Interviewer: The target is a bacterial PaaI family thioesterase, with this sequence: MDTSPAPPLLNPFADLIGLRFSECVQGESVCHLALTPALLNPYGVAHGAVLYALADTGMGKALVSLLDAGQRCATIEIKISYFRPMTAGEVRCEAKVVHKGGRVAFLEATLYQGQEAAGQATGTFAIFAARPGR

The starting minibinder is: SEEEEAEERFFDELEDLLDEAKRLKKKNLPPEEARRLFRKLRRKIRKLFAANPEFSALFKEFDPFLASFDDIIKFAEFVREYREERRR

Computed backbone of the complex, before any changes:
Amino acid sequence: MDTSPAPPLLNPFADLIGLRFSECVQGESVCHLALTPALLNPYGVAHGAVLYALADTGMGKALVSLLDAGQRCATIEIKISYFRPMTAGEVRCEAKVVHKGGRVAFLEATLYQGQEAAGQATGTFAIFAARPGR
Amino acid sequence: SEEEEAEERFFDELEDLLDEAKRLKKKNLPPEEARRLFRKLRRKIRKLFAANPEFSALFKEFDPFLASFDDIIKFAEFVREYREERRR
């Protein structure tokens, strides 16, 4: 007999790369990812797209924490800079809403290993009403 | 039976705790205070499950995913559905 509950928080892309959140409240979020060999580029360092995913997903969740139930958001643009290679271990991304207007928000994120900053991002997000049935 | 009554009390207490997440979210608290109250609410949820180990498997599946008030609100919805299925 299968008594395991269905995961109510399923996110297929986050599950695929092992991205998880430890906190997301009131315009701030913290997410994590363990670097596995599958997430490295051919030179053995964390793939830039994976690190982008932490920043994009982290920023999006931080913004959603400030939205009403009938609102959604979408990324307009993210600029990300990578300060140093990461080859193993856990990456932490801390994101926060810097400014929220009615239709556009500005966010920041910093990527860490331990106490060391390894990358930084800024992002612009659109805010819009969720349409019924969509 | 007394076992059925204890189970009902557990789920009543759990739903009350989980419903607190919606109330806290509506307050639009400053980030530091919101984080503090979120952590406090998570500790209360953990304590409730620790006192009722027969439900520990249910909690182990969800605890890693309860990172926000919204996650707790979604868990509350799941708990209500889970509880209804058990009464059938």

Designer: Every structure and outcome here is a computer prediction, not a laboratory measurement.

Interviewer: The first step is Glu61Lys + Leu66Asp, in the binder's third helix and the loop after it. What do the old residues touch?

Designer: That is unknown, because the starting design has no reliable placement on the target. The edited version is a poorer predicted binder and is just as unsettled, so contacts cannot explain the difference.

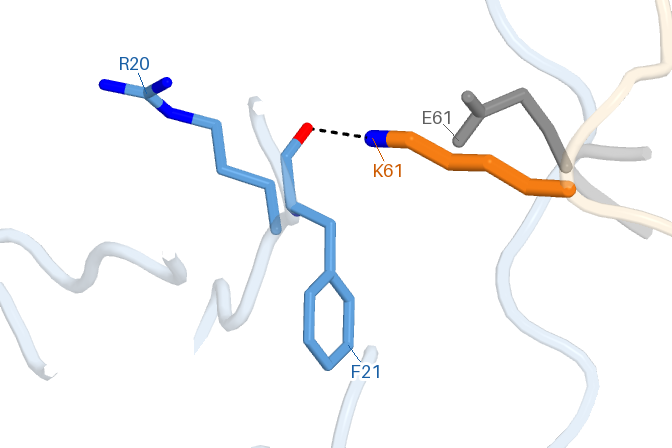
Glu61Lys with the target's Arg20 and Phe21; in close-ups the old side chain is gray, the new one orange and target residues blue. The close-ups each come from a single predicted structure, whose polar contacts are dashed; some don't hold up in repeat predictions, and the text doesn't count them.

Interviewer: What about Phe62Trp, also in the third helix?

Designer: Phe62 likewise has no known partners, and the prediction is essentially unchanged. Trp62 does lie against the target's Pro5, Ala6 and Pro7, hydrogen bonding to the Pro5 backbone. Aromatic rings suit prolines, but these contacts bring no clear gain.

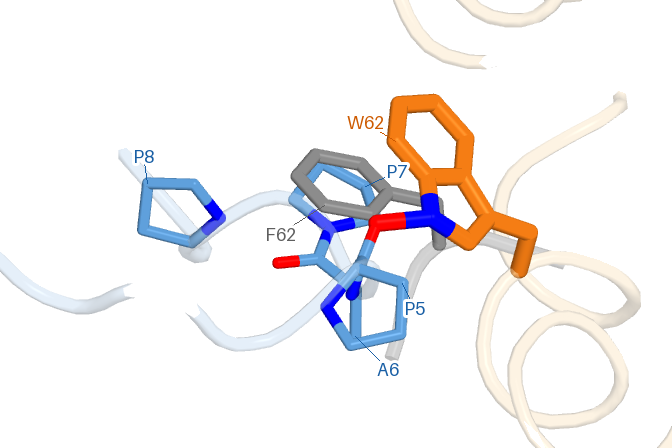
Phe62Trp with the target's Pro5, Ala6, Pro7 and Pro8.

Interviewer: And Ala67Pro + Asp71Glu, in the loop and the fourth helix?

Designer: Neither old residue has contacts we can trust. The calculation disfavors the pair, and the binder remains unplaced. Proline removes a backbone hydrogen bond donor, which might matter, but the edits cannot be judged separately.

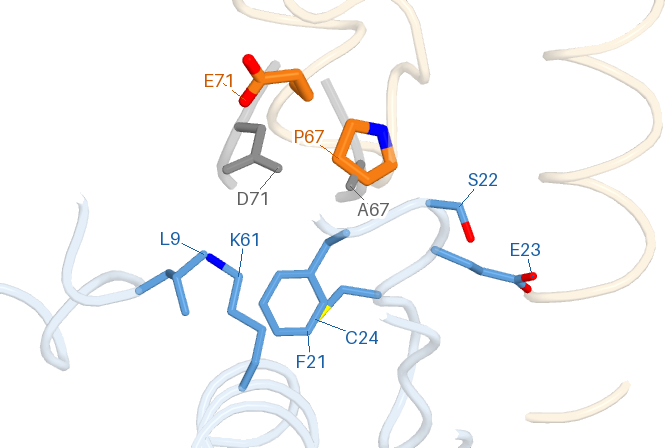
Ala67Pro + Asp71Glu with the target's Leu9, Phe21 to Cys24, and Lys61.

Interviewer: How does Arg35Lys, in the second helix, fare?

Designer: Arg35's partners are also undefined. This version is a better predicted binder and becomes the incumbent, the design that further edits build on. It takes a definite position, with Lys35 lying against the target's Glu23 and Val25 and forming a salt bridge to Glu28. Both side chains are positive, so lysine's slimmer, shorter shape probably suits this acidic strand surface.

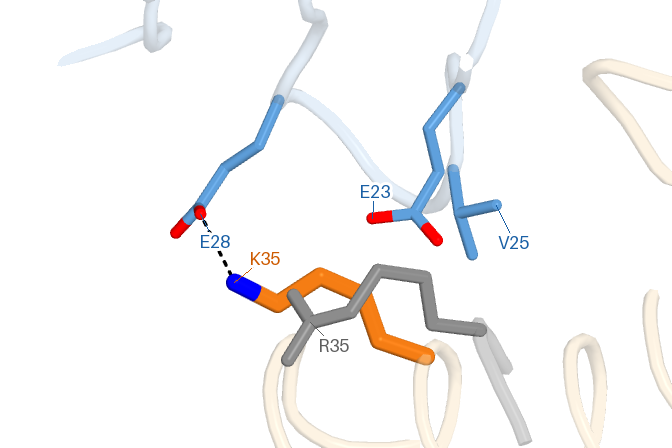
Arg35Lys with the target's Glu23, Val25 and Glu28.

Interviewer: What happens with Pro31Val, earlier in that helix?

Designer: Pro31 rests on the target's Glu28. The calculation is indifferent, so proline stays. Val31 touches the target's Gln26 instead, while the binder's Lys35 gains packing on Glu28 and its Asp71 on Leu9. However, the binder's Arg42 loses a hydrogen bond and its Phe69 leaves the target's Val25. The gains and losses may cancel.

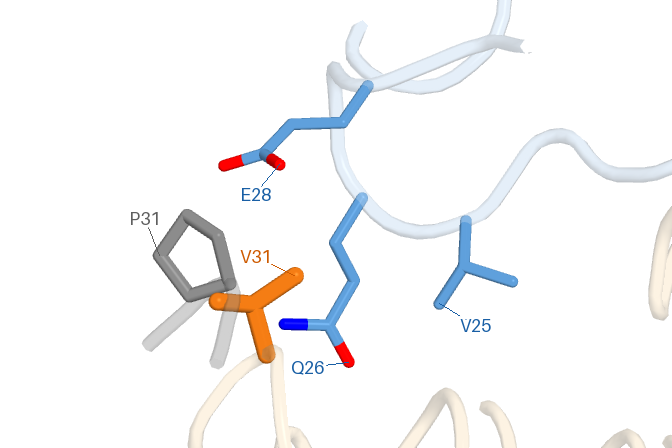
Pro31Val with the target's Val25, Gln26 and Glu28.

Interviewer: And Pro31Ser + Pro64Leu?

Designer: Pro31 has that contact with the target's Glu28, while Pro64, in the third helix, has no consistent partner. Together the edits are predicted to destabilize the complex, and the binder's position becomes uncertain. Serine offers less nonpolar surface, and replacing Pro64 could alter the binder's shape, so either may be responsible.

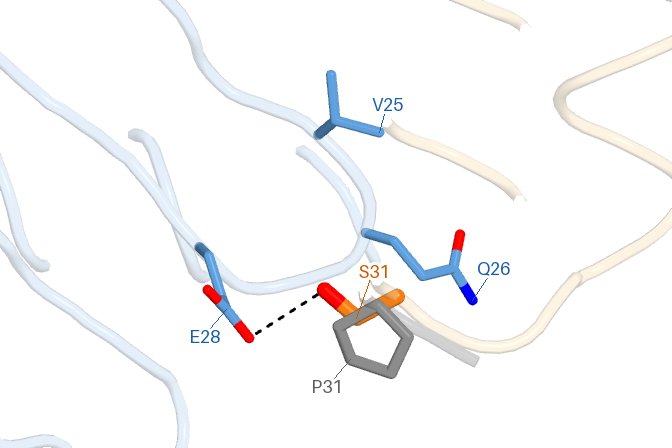
Pro31Ser with the target's Val25, Gln26 and Glu28.

Interviewer: What does Glu81Tyr do in the fourth helix?

Designer: Glu81 only grazes the target's Pro5. Predicted binding stays level, and the edit is not kept. Tyr81 lies along the target's Thr3, Ser4 and Pro5, hydrogen bonding to the Thr3 backbone. That end of the chain may be too mobile to reward extra contact.

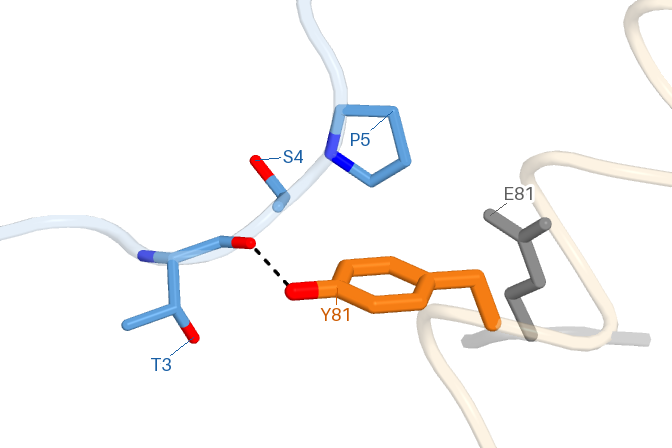
Glu81Tyr with the target's Thr3, Ser4 and Pro5.

Interviewer: How about Pro31Trp?

Designer: Again the edit replaces the proline resting on the target's Glu28. The result is a much poorer predicted binder, with no dependable placement. Since valine is tolerated here, the likely problem is tryptophan's bulk more than the loss of proline.

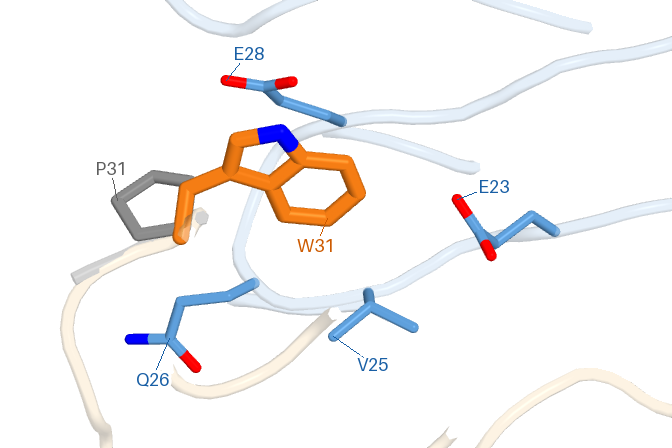
Pro31Trp with the target's Glu23, Val25, Gln26 and Glu28.

Interviewer: Next is Phe38Tyr + Arg39Lys, in the second helix.

Designer: Phe38 sits against the target's Glu23 and Val25, and Arg39 forms a salt bridge with Glu23. The pair is disfavored by the calculation, and the arrangement is no longer well defined. Tyrosine's hydroxyl might be awkward beside a valine, or lysine might pair less well with the glutamate; this step cannot say which.

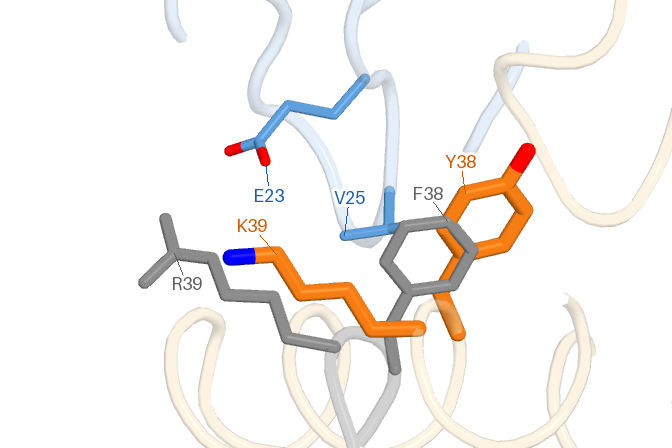
Phe38Tyr + Arg39Lys with the target's Glu23 and Val25.

Interviewer: What about Arg39Asn by itself?

Designer: The incumbent's Arg39 bridges to the target's Glu23. Replacing it is predicted to destabilize the complex severely, leaving no trustworthy pose. Asparagine is short and neutral, so the position seems to need reach and positive charge. Whether lysine alone would suffice remains open.

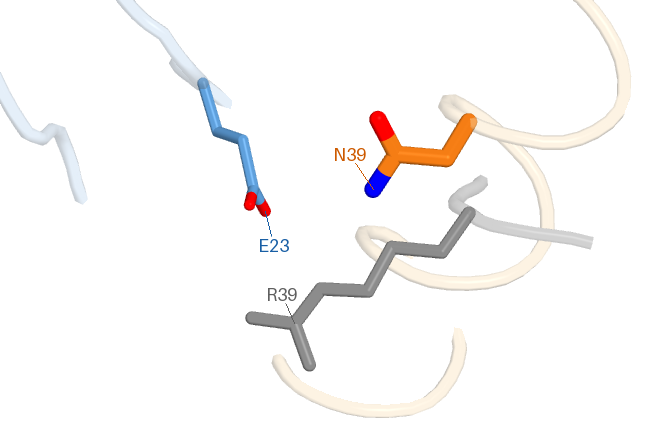
Arg39Asn with the target's Glu23.

Interviewer: And Lys35His + Ala67Met?

Designer: Lys35 contacts the target's Glu23 and Val25 and pairs with Glu28. Ala67 nestles against the target's Phe21, Ser22 and Glu23, with a backbone-to-backbone hydrogen bond to Cys24. The calculation strongly disfavors the combination and cannot place it with confidence. Mostly neutral histidine could forfeit the salt bridge, and methionine could crowd the strand, but neither edit is isolated.

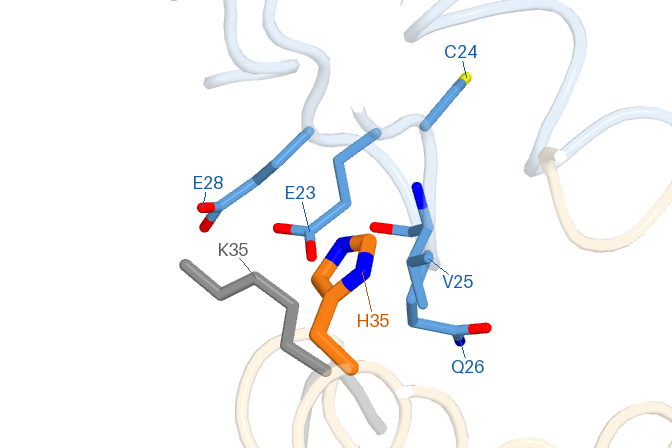
Lys35His with the target's Glu23 to Gln26, and Glu28.

Interviewer: What comes of Arg42Trp, further along the second helix?

Designer: Arg42 donates a hydrogen bond to the backbone of the target's Ser22. With tryptophan the design is a far poorer predicted binder and has no settled position. That bond also disappears with Pro31Val at no net cost, so the rigid ring or the lost charge may be the greater problem.

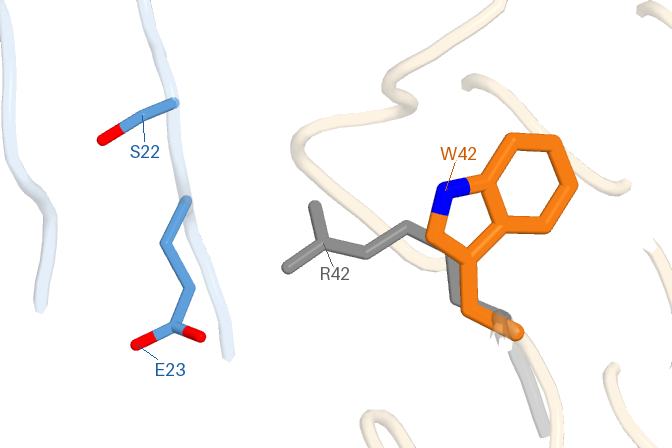
Arg42Trp with the target's Ser22 and Glu23.

Interviewer: And Ala67His alone?

Designer: Ala67 lies along the target's Phe21 to Glu23, its backbone bonded to Cys24. The edit is heavily disfavored by the calculation, and no reliable pose survives. Backbone pairing brings the chains close together, which probably leaves too little room for a ring.

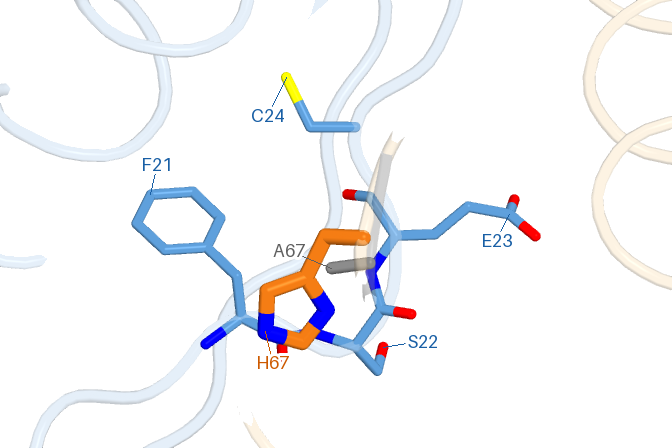
Ala67His with the target's Phe21, Ser22, Glu23 and Cys24.

Interviewer: Its neighbor in the loop is next, with Ser68Gly.

Designer: Ser68 presses against the target's Cys24. This edit is predicted to stabilize the complex greatly, and it joins Arg35Lys in the incumbent. Gly68 only brushes the target's Cys24 and Val25. Elsewhere, the binder's Lys25 gains a hydrogen bond to the backbone of the target's Leu67, and its Lys35 packs against Glu28, though its Ala67 leaves Ser22. Glycine may relieve crowding or allow a backbone turn that seats the whole binder better.

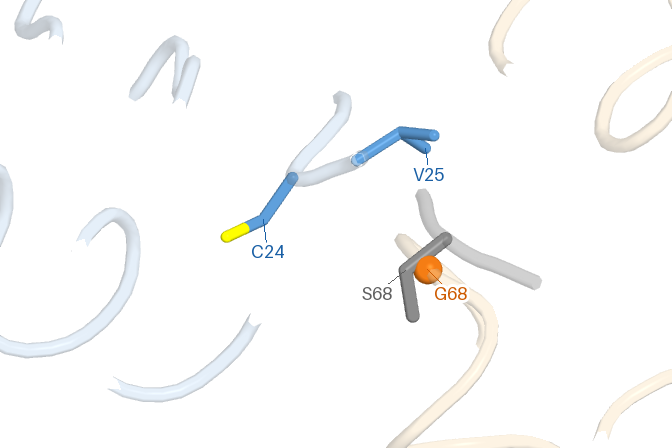
Ser68Gly with the target's Cys24 and Val25.

Interviewer: How does Phe78Trp, in the fourth helix, compare?

Designer: Phe78 covers the target's Ala6 and Pro7. The calculation has no real preference, so phenylalanine stays. Trp78 shifts to the target's Pro8, and the binder's Arg42 loses its bond to Ser22. The proline-rich stretch seems to accept either ring.

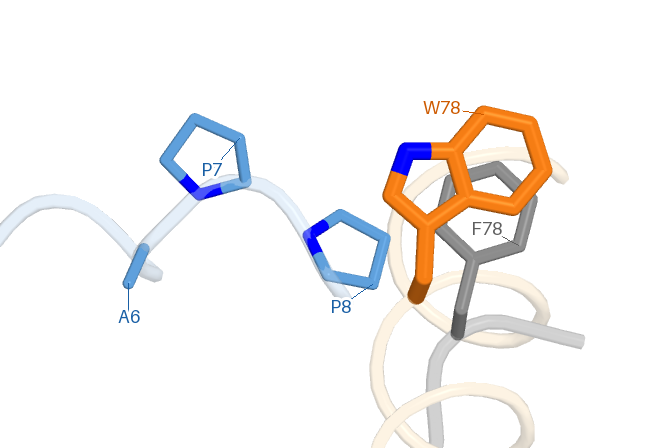
Phe78Trp with the target's Ala6, Pro7 and Pro8.

Interviewer: What about Pro31Val + Phe65Lys?

Designer: Pro31 now contacts the target's Gln26 and Glu28, while Phe65, in the third helix, makes only glancing contact with Leu9. The pair gives a better predicted binder, and both edits enter the incumbent. Val31 keeps proline's partners. Lys65 lays its carbon chain against the target's Leu9 and forms a salt bridge with Asp15, and the binder's Phe78 gains contact with Pro8. The new bridge is a plausible cause, since Pro31Val alone is neutral, but that comparison involves an earlier incumbent, and Phe65Lys never appears alone.

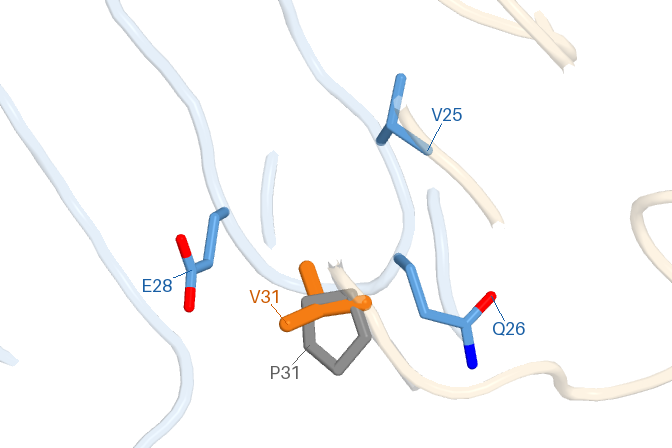
Pro31Val with the target's Val25, Gln26 and Glu28.

Interviewer: And Ala67Val?

Designer: Ala67 touches the target's Phe21 and Glu23 and retains its backbone bond to Cys24. Predicted binding is much the same, so alanine stays. Val67 preserves those contacts and adds the target's Ser22, while the binder's Glu61 loses touch with Pro7. There is apparently room for a compact branched side chain, though no benefit from one.

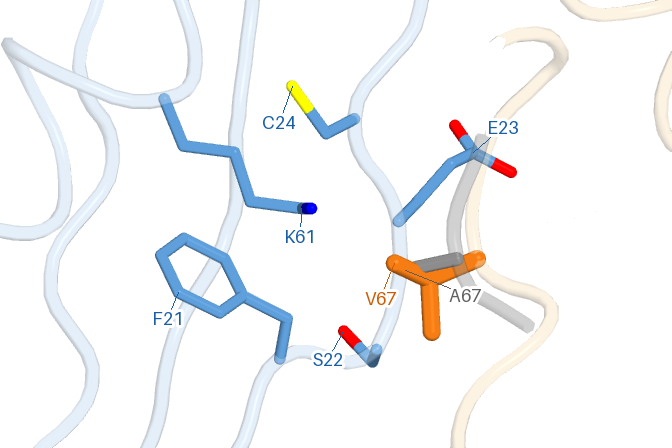
Ala67Val with the target's Phe21 to Cys24, and Lys61.

Interviewer: Which design is best overall?

Designer: The one carrying Pro31Val + Arg35Lys + Phe65Lys + Ser68Gly. It is a far better predicted binder than the start, with a confidently modelled interface. Its sequence is: SEEEEAEERFFDELEDLLDEAKRLKKKNLPVEEAKRLFRKLRRKIRKLFAANPEFSALFKEFDPKLAGFDDIIKFAEFVREYREERRR

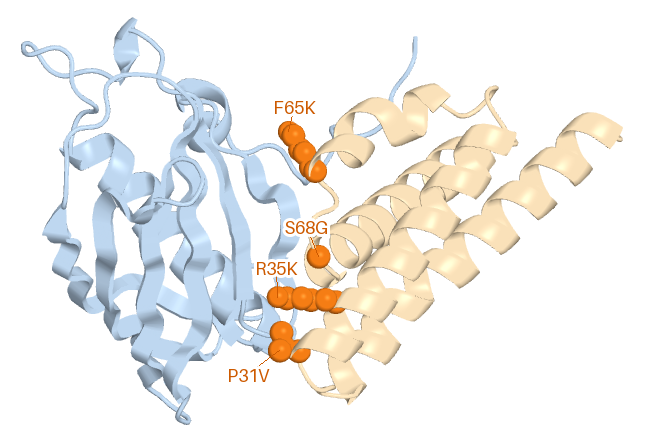
The whole final complex, with the target pale blue, the binder pale orange and side chains that differ from the start as orange spheres.

Interviewer: What does this target want from a binder?

Designer: The predictions favor a close fit along the target's Phe21 to Glu28. Its Glu28 and Glu23 call for long positive side chains, supplied by the binder's Lys35 and Arg39. The binder's Phe38 and Phe69 cover the target's Val25, and a compact residue at binder position 31, proline or valine, meets Gln26 and Glu28. In the binder's loop, the calculation prefers alanine or valine at 67, whose backbone pairs with the target's Cys24, and glycine at 68.

Around that strand, the binder's aromatic Phe62 and Phe78 lie on the target's proline-rich stretch from Pro5 to Leu9. The binder's Lys65 pairs with the target's Asp15 and its Asp71 with Lys61, while its Lys25 bonds to the backbone of the target's Val64 and Leu67. These contacts are part of the final model, though their separate contributions are unknown.

The predictions argue against tryptophan at binder positions 31 and 42, histidine at 67, and a short neutral residue at 39. Larger aromatics facing the target's N-terminal stretch bring no computed gain, so matching charge and leaving room along the strand look more useful than adding bulk.